The target was a DUF3800 domain-containing protein from Paenibacillus.

Target sequence: MINGFYLDESGNNGFGDMQQQPVVCYGGILVPNSSVIGLERDFEALAFKAALQIKGEIKGLTGKQVNTLPFFQKYEIHSKPFFDGDDLYSKIPINDRFKLAEEMLELIDRYGGKVLASVINKNTYKQKTGDTGHTNMNQLGMSSLIQLIEKELIQRNETGIVIPDNGRDEERELLIQVIRQETTSNRIYNSSFLQNSHHCQLVQLADIVVFLTTVFFRFKYGYAPRKANNKELIELYQKSIIPLSLAVWEYR

Starting minibinder sequence: SAEEEDEADRRQTRMDVQYTLRNLARLIEMTPAGDTEEIGKLTKDSVELIIDILEGYEERKRARR

Here is the predicted structure of the unmutated complex.
Amino acid sequence: MINGFYLDESGNNGFGDMQQQPVVCYGGILVPNSSVIGLERDFEALAFKAALQIKGEIKGLTGKQVNTLPFFQKYEIHSKPFFDGDDLYSKIPINDRFKLAEEMLELIDRYGGKVLASVINKNTYKQKTGDTGHTNMNQLGMSSLIQLIEKELIQRNETGIVIPDNGRDEERELLIQVIRQETTSNRIYNSSFLQNSHHCQLVQLADIVVFLTTVFFRFKYGYAPRKANNKELIELYQKSIIPLSLAVWEYR
Amino acid sequence: SAEEEDEADRRQTRMDVQYTLRNLARLIEMTPAGDTEEIGKLTKDSVELIIDILEGYEERKRARR
């Protein structure tokens, strides 16, 4: 069986904003390829349900964009503004936003998906290594995630492909380098498909997973909460992500 | 040209209506059959969205002249 790992990252910007981003996370969802069409269809329907509560177009896409993009691409979910209730998402009551997120995360289980992540406590990394740059820290995080994915694929006797968020070329090149240099079993294809989050609903779902993961491990490592609804985010991670999590590699 | 813009706008407007109907149908399938209140709310909100889409097209068409 072939699997897709839909990958996202957070906090891979070094040590410049420790108040906002005290951890590095690489993570996402491992989904059997046979489940992808149904999972994407159902996630799209839930994203559309959010759009119904906003009543029509997302304000940033009115006018000229109607003629250049399909309407369904206007209802993209971005985890941080969604949970924070920024701009258009403020029209969705907070309880409804958390209920929608639970429904979206429950799709992972329904379609046989699992969660994997690597998390680095930046203070611990800096203290133990003396390194003040981000390149080696990011490579450690990516390498540790890829090893978890390889271990799972070996255990299943299956193969997979890693599908990153449409990020920087450097992050894609890091992914390819890690796969080629640090996997030994030929379980992970060494080419990747670039996906724009506008066109790949599972990258959006991975964004939700990684966001909640960073909130939870920020709390676990004793950092101050980022926002007032931090308790609800931690509870959502515990309820909806922990049961699906095969492993979290931690540089604690 | 204005006619080319209107034709593209009509095509996109039809696609937006189709998209709305497709996702409404899927949401109904995902909702327990006995939850007729939720099905009704989803349907009402989707019809209102379709009306907004069509009215938006007519307003843009008018503005192009």

All structures and outcomes described here were predicted by models, and none was checked by experiment.

Design 1 mutated the binder's Leu24 to Phe in helix 1 and Arg60 to Tyr in helix 2. It ranked about level with the starting sequence, which remained the baseline. Either side chain at position 24 only grazed target Phe48. Tyr60 lay against target loop residues Thr62 and Lys64, where the arginine had just brushed Val66, but no net benefit followed.

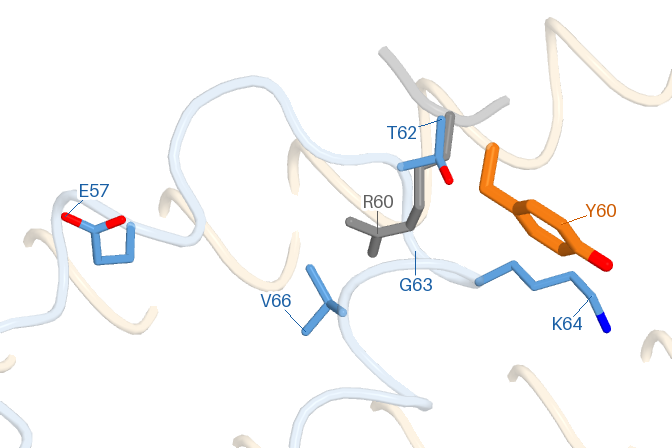
Arg60 to Tyr near target Thr62, Lys64 and Val66, with the old side chain gray, the new one orange and target residues blue. These views use one predicted model apiece and draw its polar contacts as dashes; the text counts only contacts that most of the models share.

Design 2 combined Arg22 to Leu in helix 1 with Ser46 to Lys and Leu49 to Val in helix 2. It ranked far worse. In the baseline, Arg22 formed a salt bridge with target Glu44, Leu49 rested on target Phe48, Leu52 and Phe71, and Ser46 bordered that hydrophobic patch. The variant could not be placed reliably on the target, so lost pairing, reduced packing and a buried lysine charge were only possible explanations.

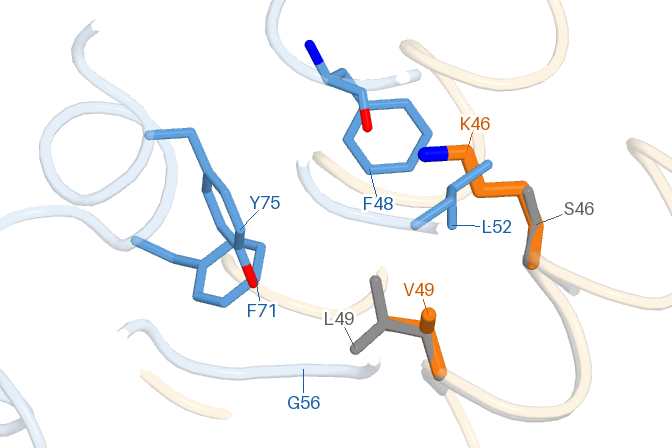
Leu49 to Val and Ser46 to Lys, overlaid on the baseline pose, near target Phe48, Leu52 and Phe71.

Design 3 carried Asp16 to Leu, Leu27 to Ala and Glu48 to Tyr, and underperformed in silico. In helix 1, Leu27 had spanned target Ala45, Phe48 and Lys49, whereas alanine reached only Lys49, and position 16 lost target Phe71. In helix 2, position 48 gave up its salt bridge to target Lys55. The pose shifted, and any of these losses could have contributed.

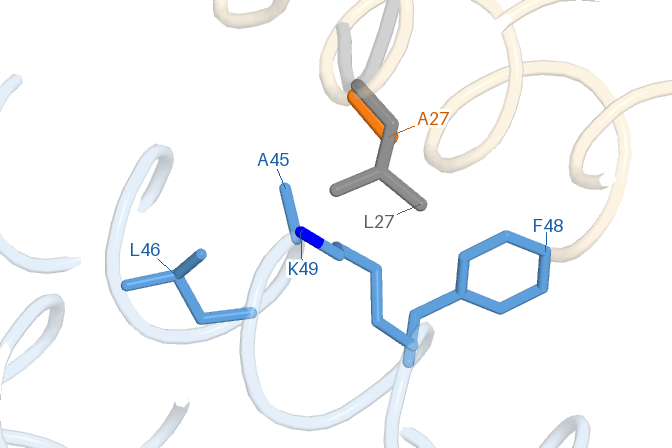
Leu27 to Ala beside target Ala45, Phe48 and Lys49.

Design 4 changed only Arg26 to Phe, in helix 1, and predicted affinity decreased. The arginine had touched target Ala45 and paired with Asp42, despite lying near the like charge of target Arg41. The ring kept only the Arg41 contact, and the binder moved. The salt bridge and packing apparently outweighed any repulsion.

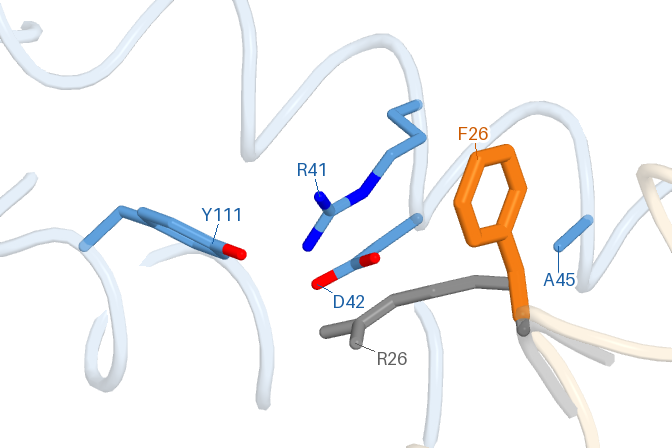
Arg26 to Phe with target Arg41, Asp42 and Ala45.

Design 5, Gln12 to Ile in helix 1, ranked better and became the baseline. Glutamine had leaned on target Val66, while isoleucine settled along the same loop at Asn67, Thr68, Leu69 and Pro70. The binder's Met15 and Asp16 also reached target Pro70. A branched, nonpolar side chain seemed to fit this loop more snugly than a flexible amide.

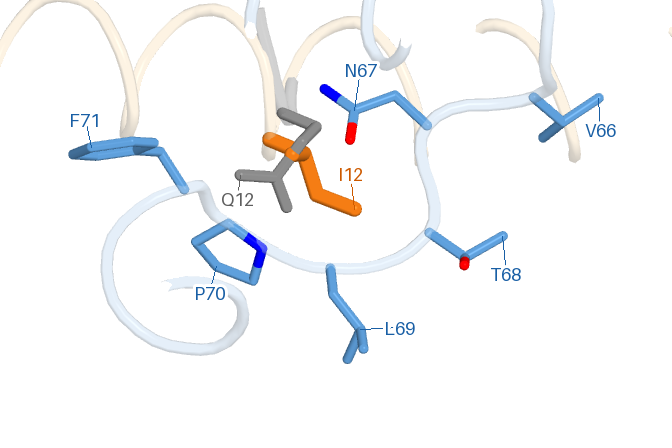
Gln12 to Ile along the target loop from Val66 to Phe71.

Design 6 paired Thr20 to Trp in helix 1 with Asp52 to Gln in helix 2, and was inferior by the score. Tryptophan extended beyond target Phe48 to Ala51, Leu52, Phe71 and Tyr75, but the binder's Leu49 came off Phe48, and position 52 lost target Lys59. The bulky indole may have crowded its neighbours, although the two mutations were not separated.

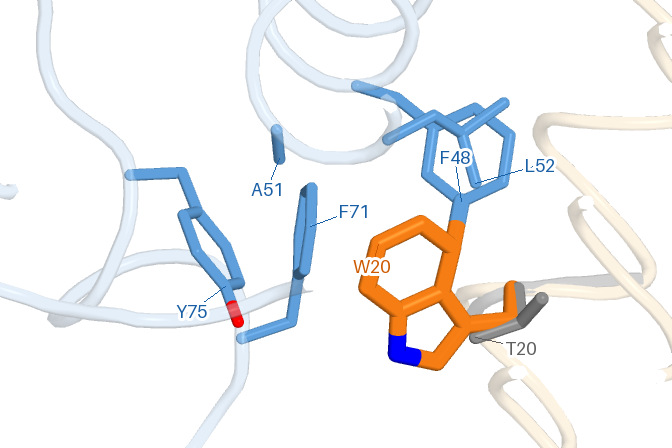
Thr20 to Trp among target Phe48, Ala51, Leu52, Phe71 and Tyr75.

Design 7 introduced Met15 to Val and Thr20 to Phe, both in helix 1. It outperformed the baseline in silico, and both mutations were carried forward. Valine kept methionine's contacts with target Pro70 and Phe72. Phe20 met target Phe71 as well as Phe48, plausibly covering that aromatic patch better than threonine had. Elsewhere, binder Ile53 gained contact with target Thr62.

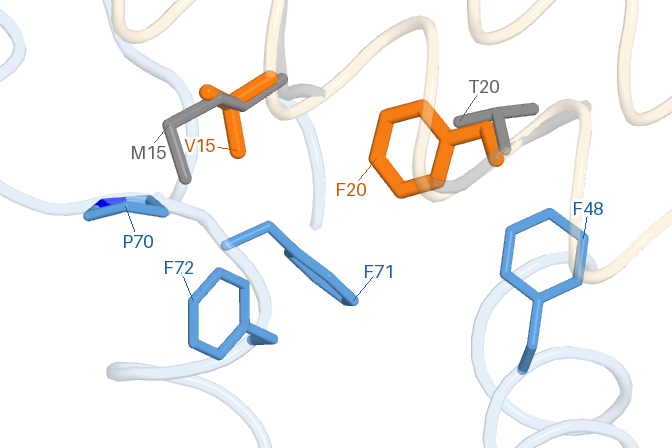
Met15 to Val and Thr20 to Phe facing target Phe48, Pro70, Phe71 and Phe72.

In design 8, Asp9 to Glu in helix 1 accompanied Asp45 to Leu in helix 2. Predicted affinity decreased sharply. Position 9 still only skimmed target Asn67, while Leu45 kept target Leu52 but lost the packing and salt bridge with Lys55. The pose shifted and Ile12 left the target loop, which may have mattered more than the missing charge.

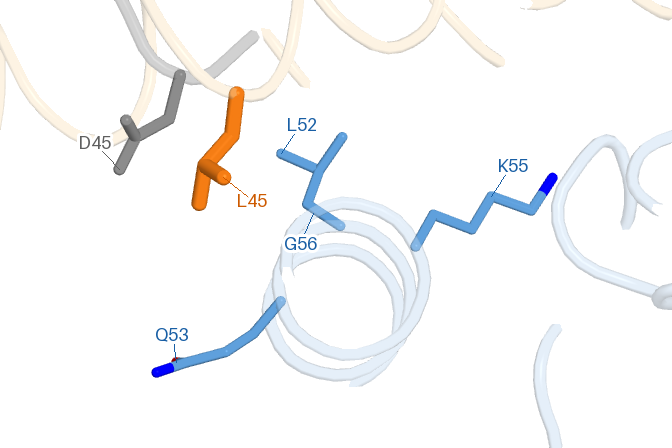
Asp45 to Leu next to target Leu52 and Lys55.

Design 9 made three helix 1 mutations, Ile12 to Gln, Phe20 to Leu and Asn23 to Glu, and ranked far worse. Leu20 retained the same aromatic partners, but Gln12 scarcely reached the target loop. Asn23 had hydrogen-bonded to the backbone of target Ala45; glutamate lost that bond and put a negative charge beside target Glu44. Repulsion and poorer loop packing were both likely costs.

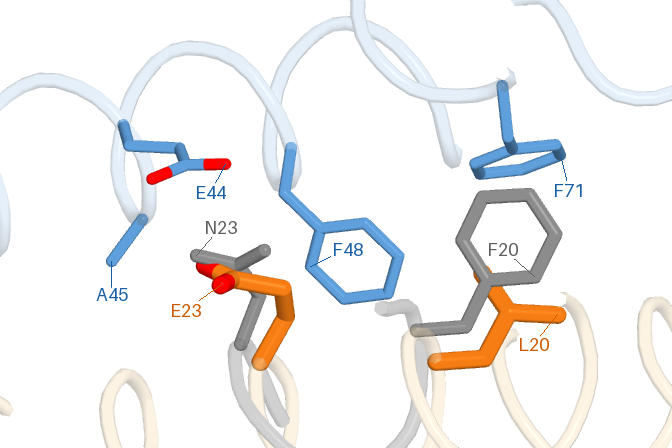
Asn23 to Glu and Phe20 to Leu with target Glu44, Ala45, Phe48 and Phe71.

Design 10, with Asp9 to Glu, Ile12 to Gln and Asp16 to Glu, was far inferior by the score. Positions 9 and 12 made no lasting contact. Asp16 had lain against target Phe71 and hydrogen-bonded to its backbone, whereas the longer glutamate merely grazed target Asn67. This end of helix 1 appeared to have lost its hold on the loop.

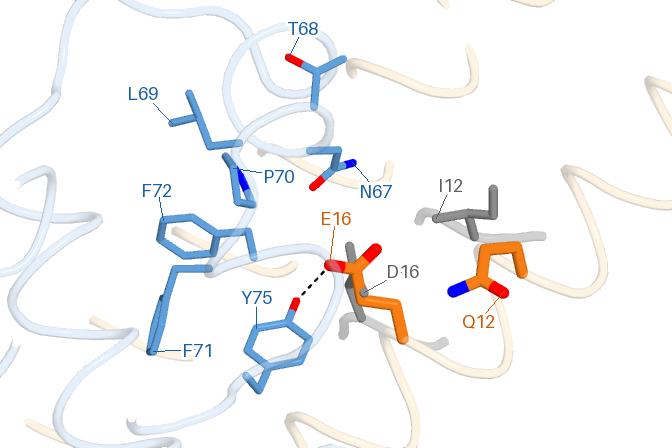
Asp16 to Glu and Ile12 to Gln near target Asn67 through Phe72.

Design 11 mutated Met30 to His in helix 1 and underperformed in silico. Methionine had contacted target Asp42 and Leu46. Histidine gained a hydrogen bond to Asp42 but no longer reached Leu46, suggesting that nonpolar packing was worth more here than the added polar bond.

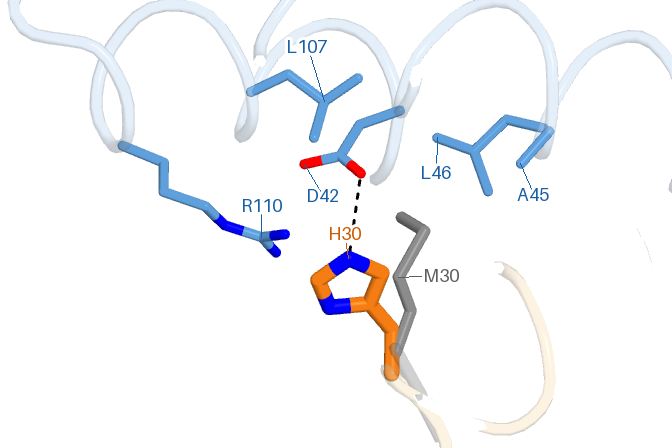
Met30 to His beside target Asp42 and Leu46.

Design 12 returned Val15 to Met, leaving predicted affinity essentially unchanged and the baseline in place. Both side chains sat on target Pro70 and Phe72. That tolerance pointed to Phe20 as the source of the gain in design 7.

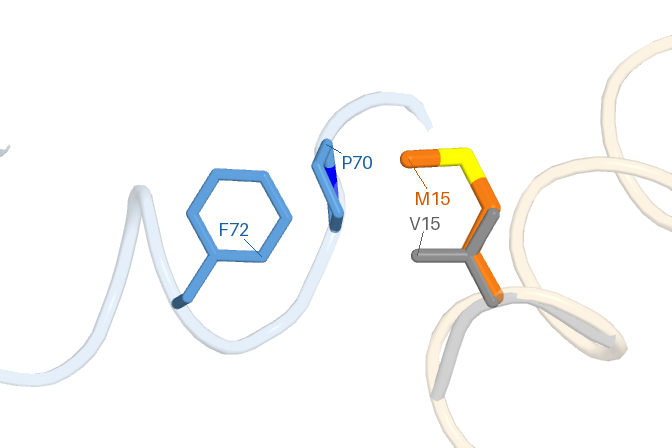
Val15 to Met against target Pro70 and Phe72.

Design 13 combined Ile12 to Leu, Val15 to Met and Asp16 to Ser. It ranked worse. Leu12 touched target Gly63 and Lys64 instead of Asn67 through Leu69, Ser16 hydrogen-bonded to target Asn67 instead of the Phe71 backbone, and Met15 had no stable partner. Binder Tyr19 and Phe20 both lost target Phe71. Since methionine alone had been neutral, the mutations at 12 and 16 were the likelier causes.

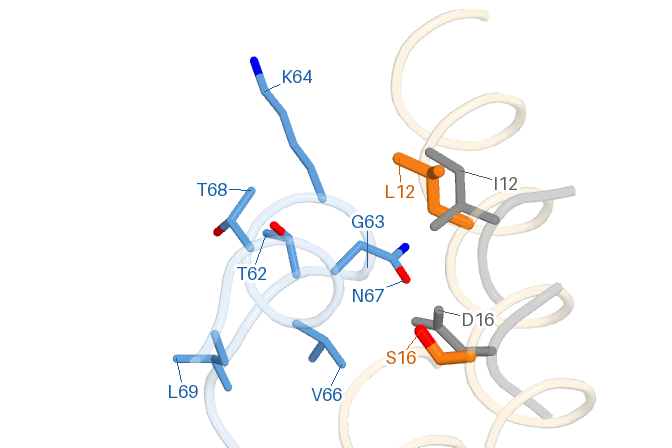
Ile12 to Leu and Asp16 to Ser near target Gly63, Lys64 and Asn67.

Design 14 comprised Val15 to Met, Phe20 to Val and Asp45 to Gln. It was superior by the score and became the baseline. Met15 kept target Pro70 and Phe72, Val20 kept only target Phe48, and Gln45 stayed on target Leu52 without the Lys55 salt bridge. These local contacts did not explain the gain. It may have come from new packing elsewhere, with binder Asp16 and Leu49 on target Leu61 and binder Asp52 on target Thr62, but no single mutation could be credited.

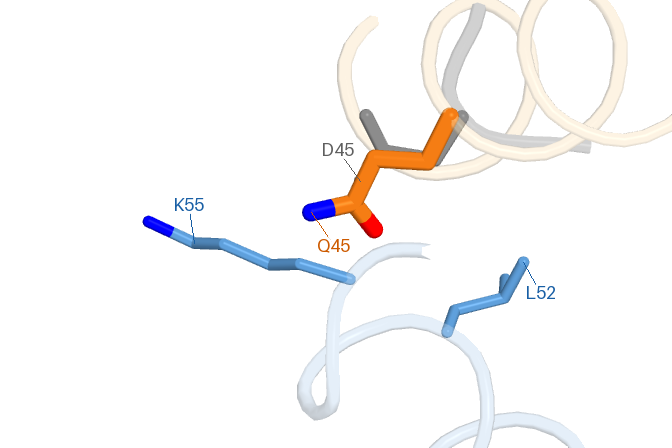
Asp45 to Gln with target Leu52 and Lys55.

Design 15 changed Arg22 to Asn in helix 1, and predicted affinity decreased. The short, neutral amide made no consistent contact in place of the salt bridge to target Glu44, and the recently gained packing on target Leu61 and Thr62 disappeared. The position probably needed arginine's reach, its charge, or both.

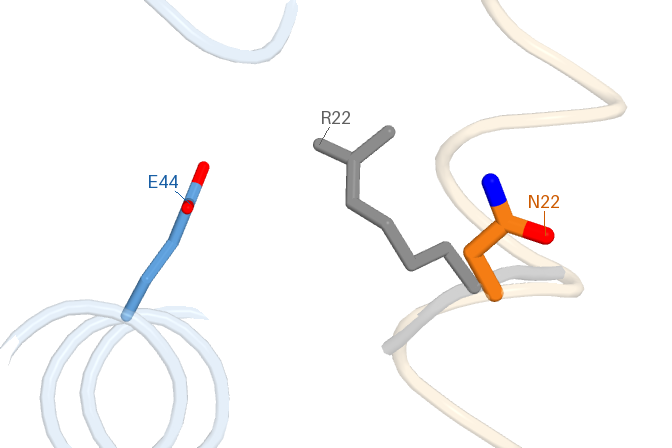
Arg22 to Asn opposite target Glu44.

Design 14 was the best overall. With Gln12 to Ile, Thr20 to Val and Asp45 to Gln, it ranked far better than the start, and its interface was modelled with confidence.

Final sequence: SAEEEDEADRRITRMDVQYVLRNLARLIEMTPAGDTEEIGKLTKQSVELIIDILEGYEERKRARR

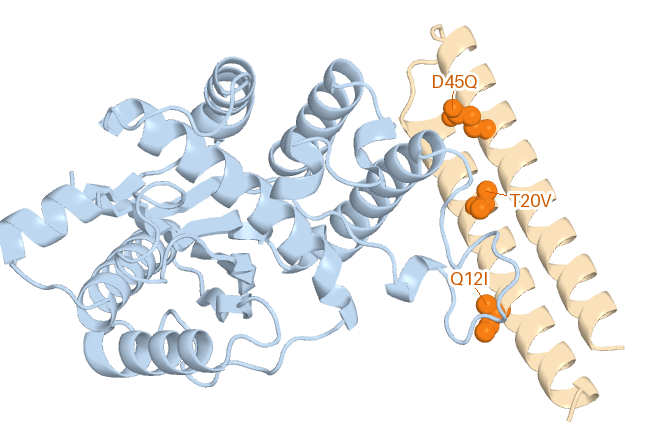
The final complex, with the target pale blue, the binder pale orange and side chains differing from the start as orange spheres.

The predictions favored a binder whose helix 1 carried most of the interface. At the target loop, they preferred isoleucine at position 12, accepted methionine or valine at 15, and kept a short aspartate at 16 bonded to the Phe71 backbone. Tyr19, Leu27 and a nonpolar residue at 20, either phenylalanine or valine alongside Gln45, covered the patch around target Phe48. Along the target helix, Arg22 and Arg26 paired with its Glu44 and Asp42, neutral Asn23 bonded to its Ala45 backbone, and Met30 reached its Leu46. Helix 2 added Gln45 on target Leu52, and the hydrophobic Leu49 and Ile53 on target Leu61.

The predictions disfavored glutamine at 12, histidine at 30 and the uncharged replacements tried for Arg22 and Arg26. Less certainly, because they appeared only in combinations, they also argued against replacing Asp16, an acid at 23, tryptophan at 20, leucine at 45, lysine at 46 and smaller side chains at 27 or 49.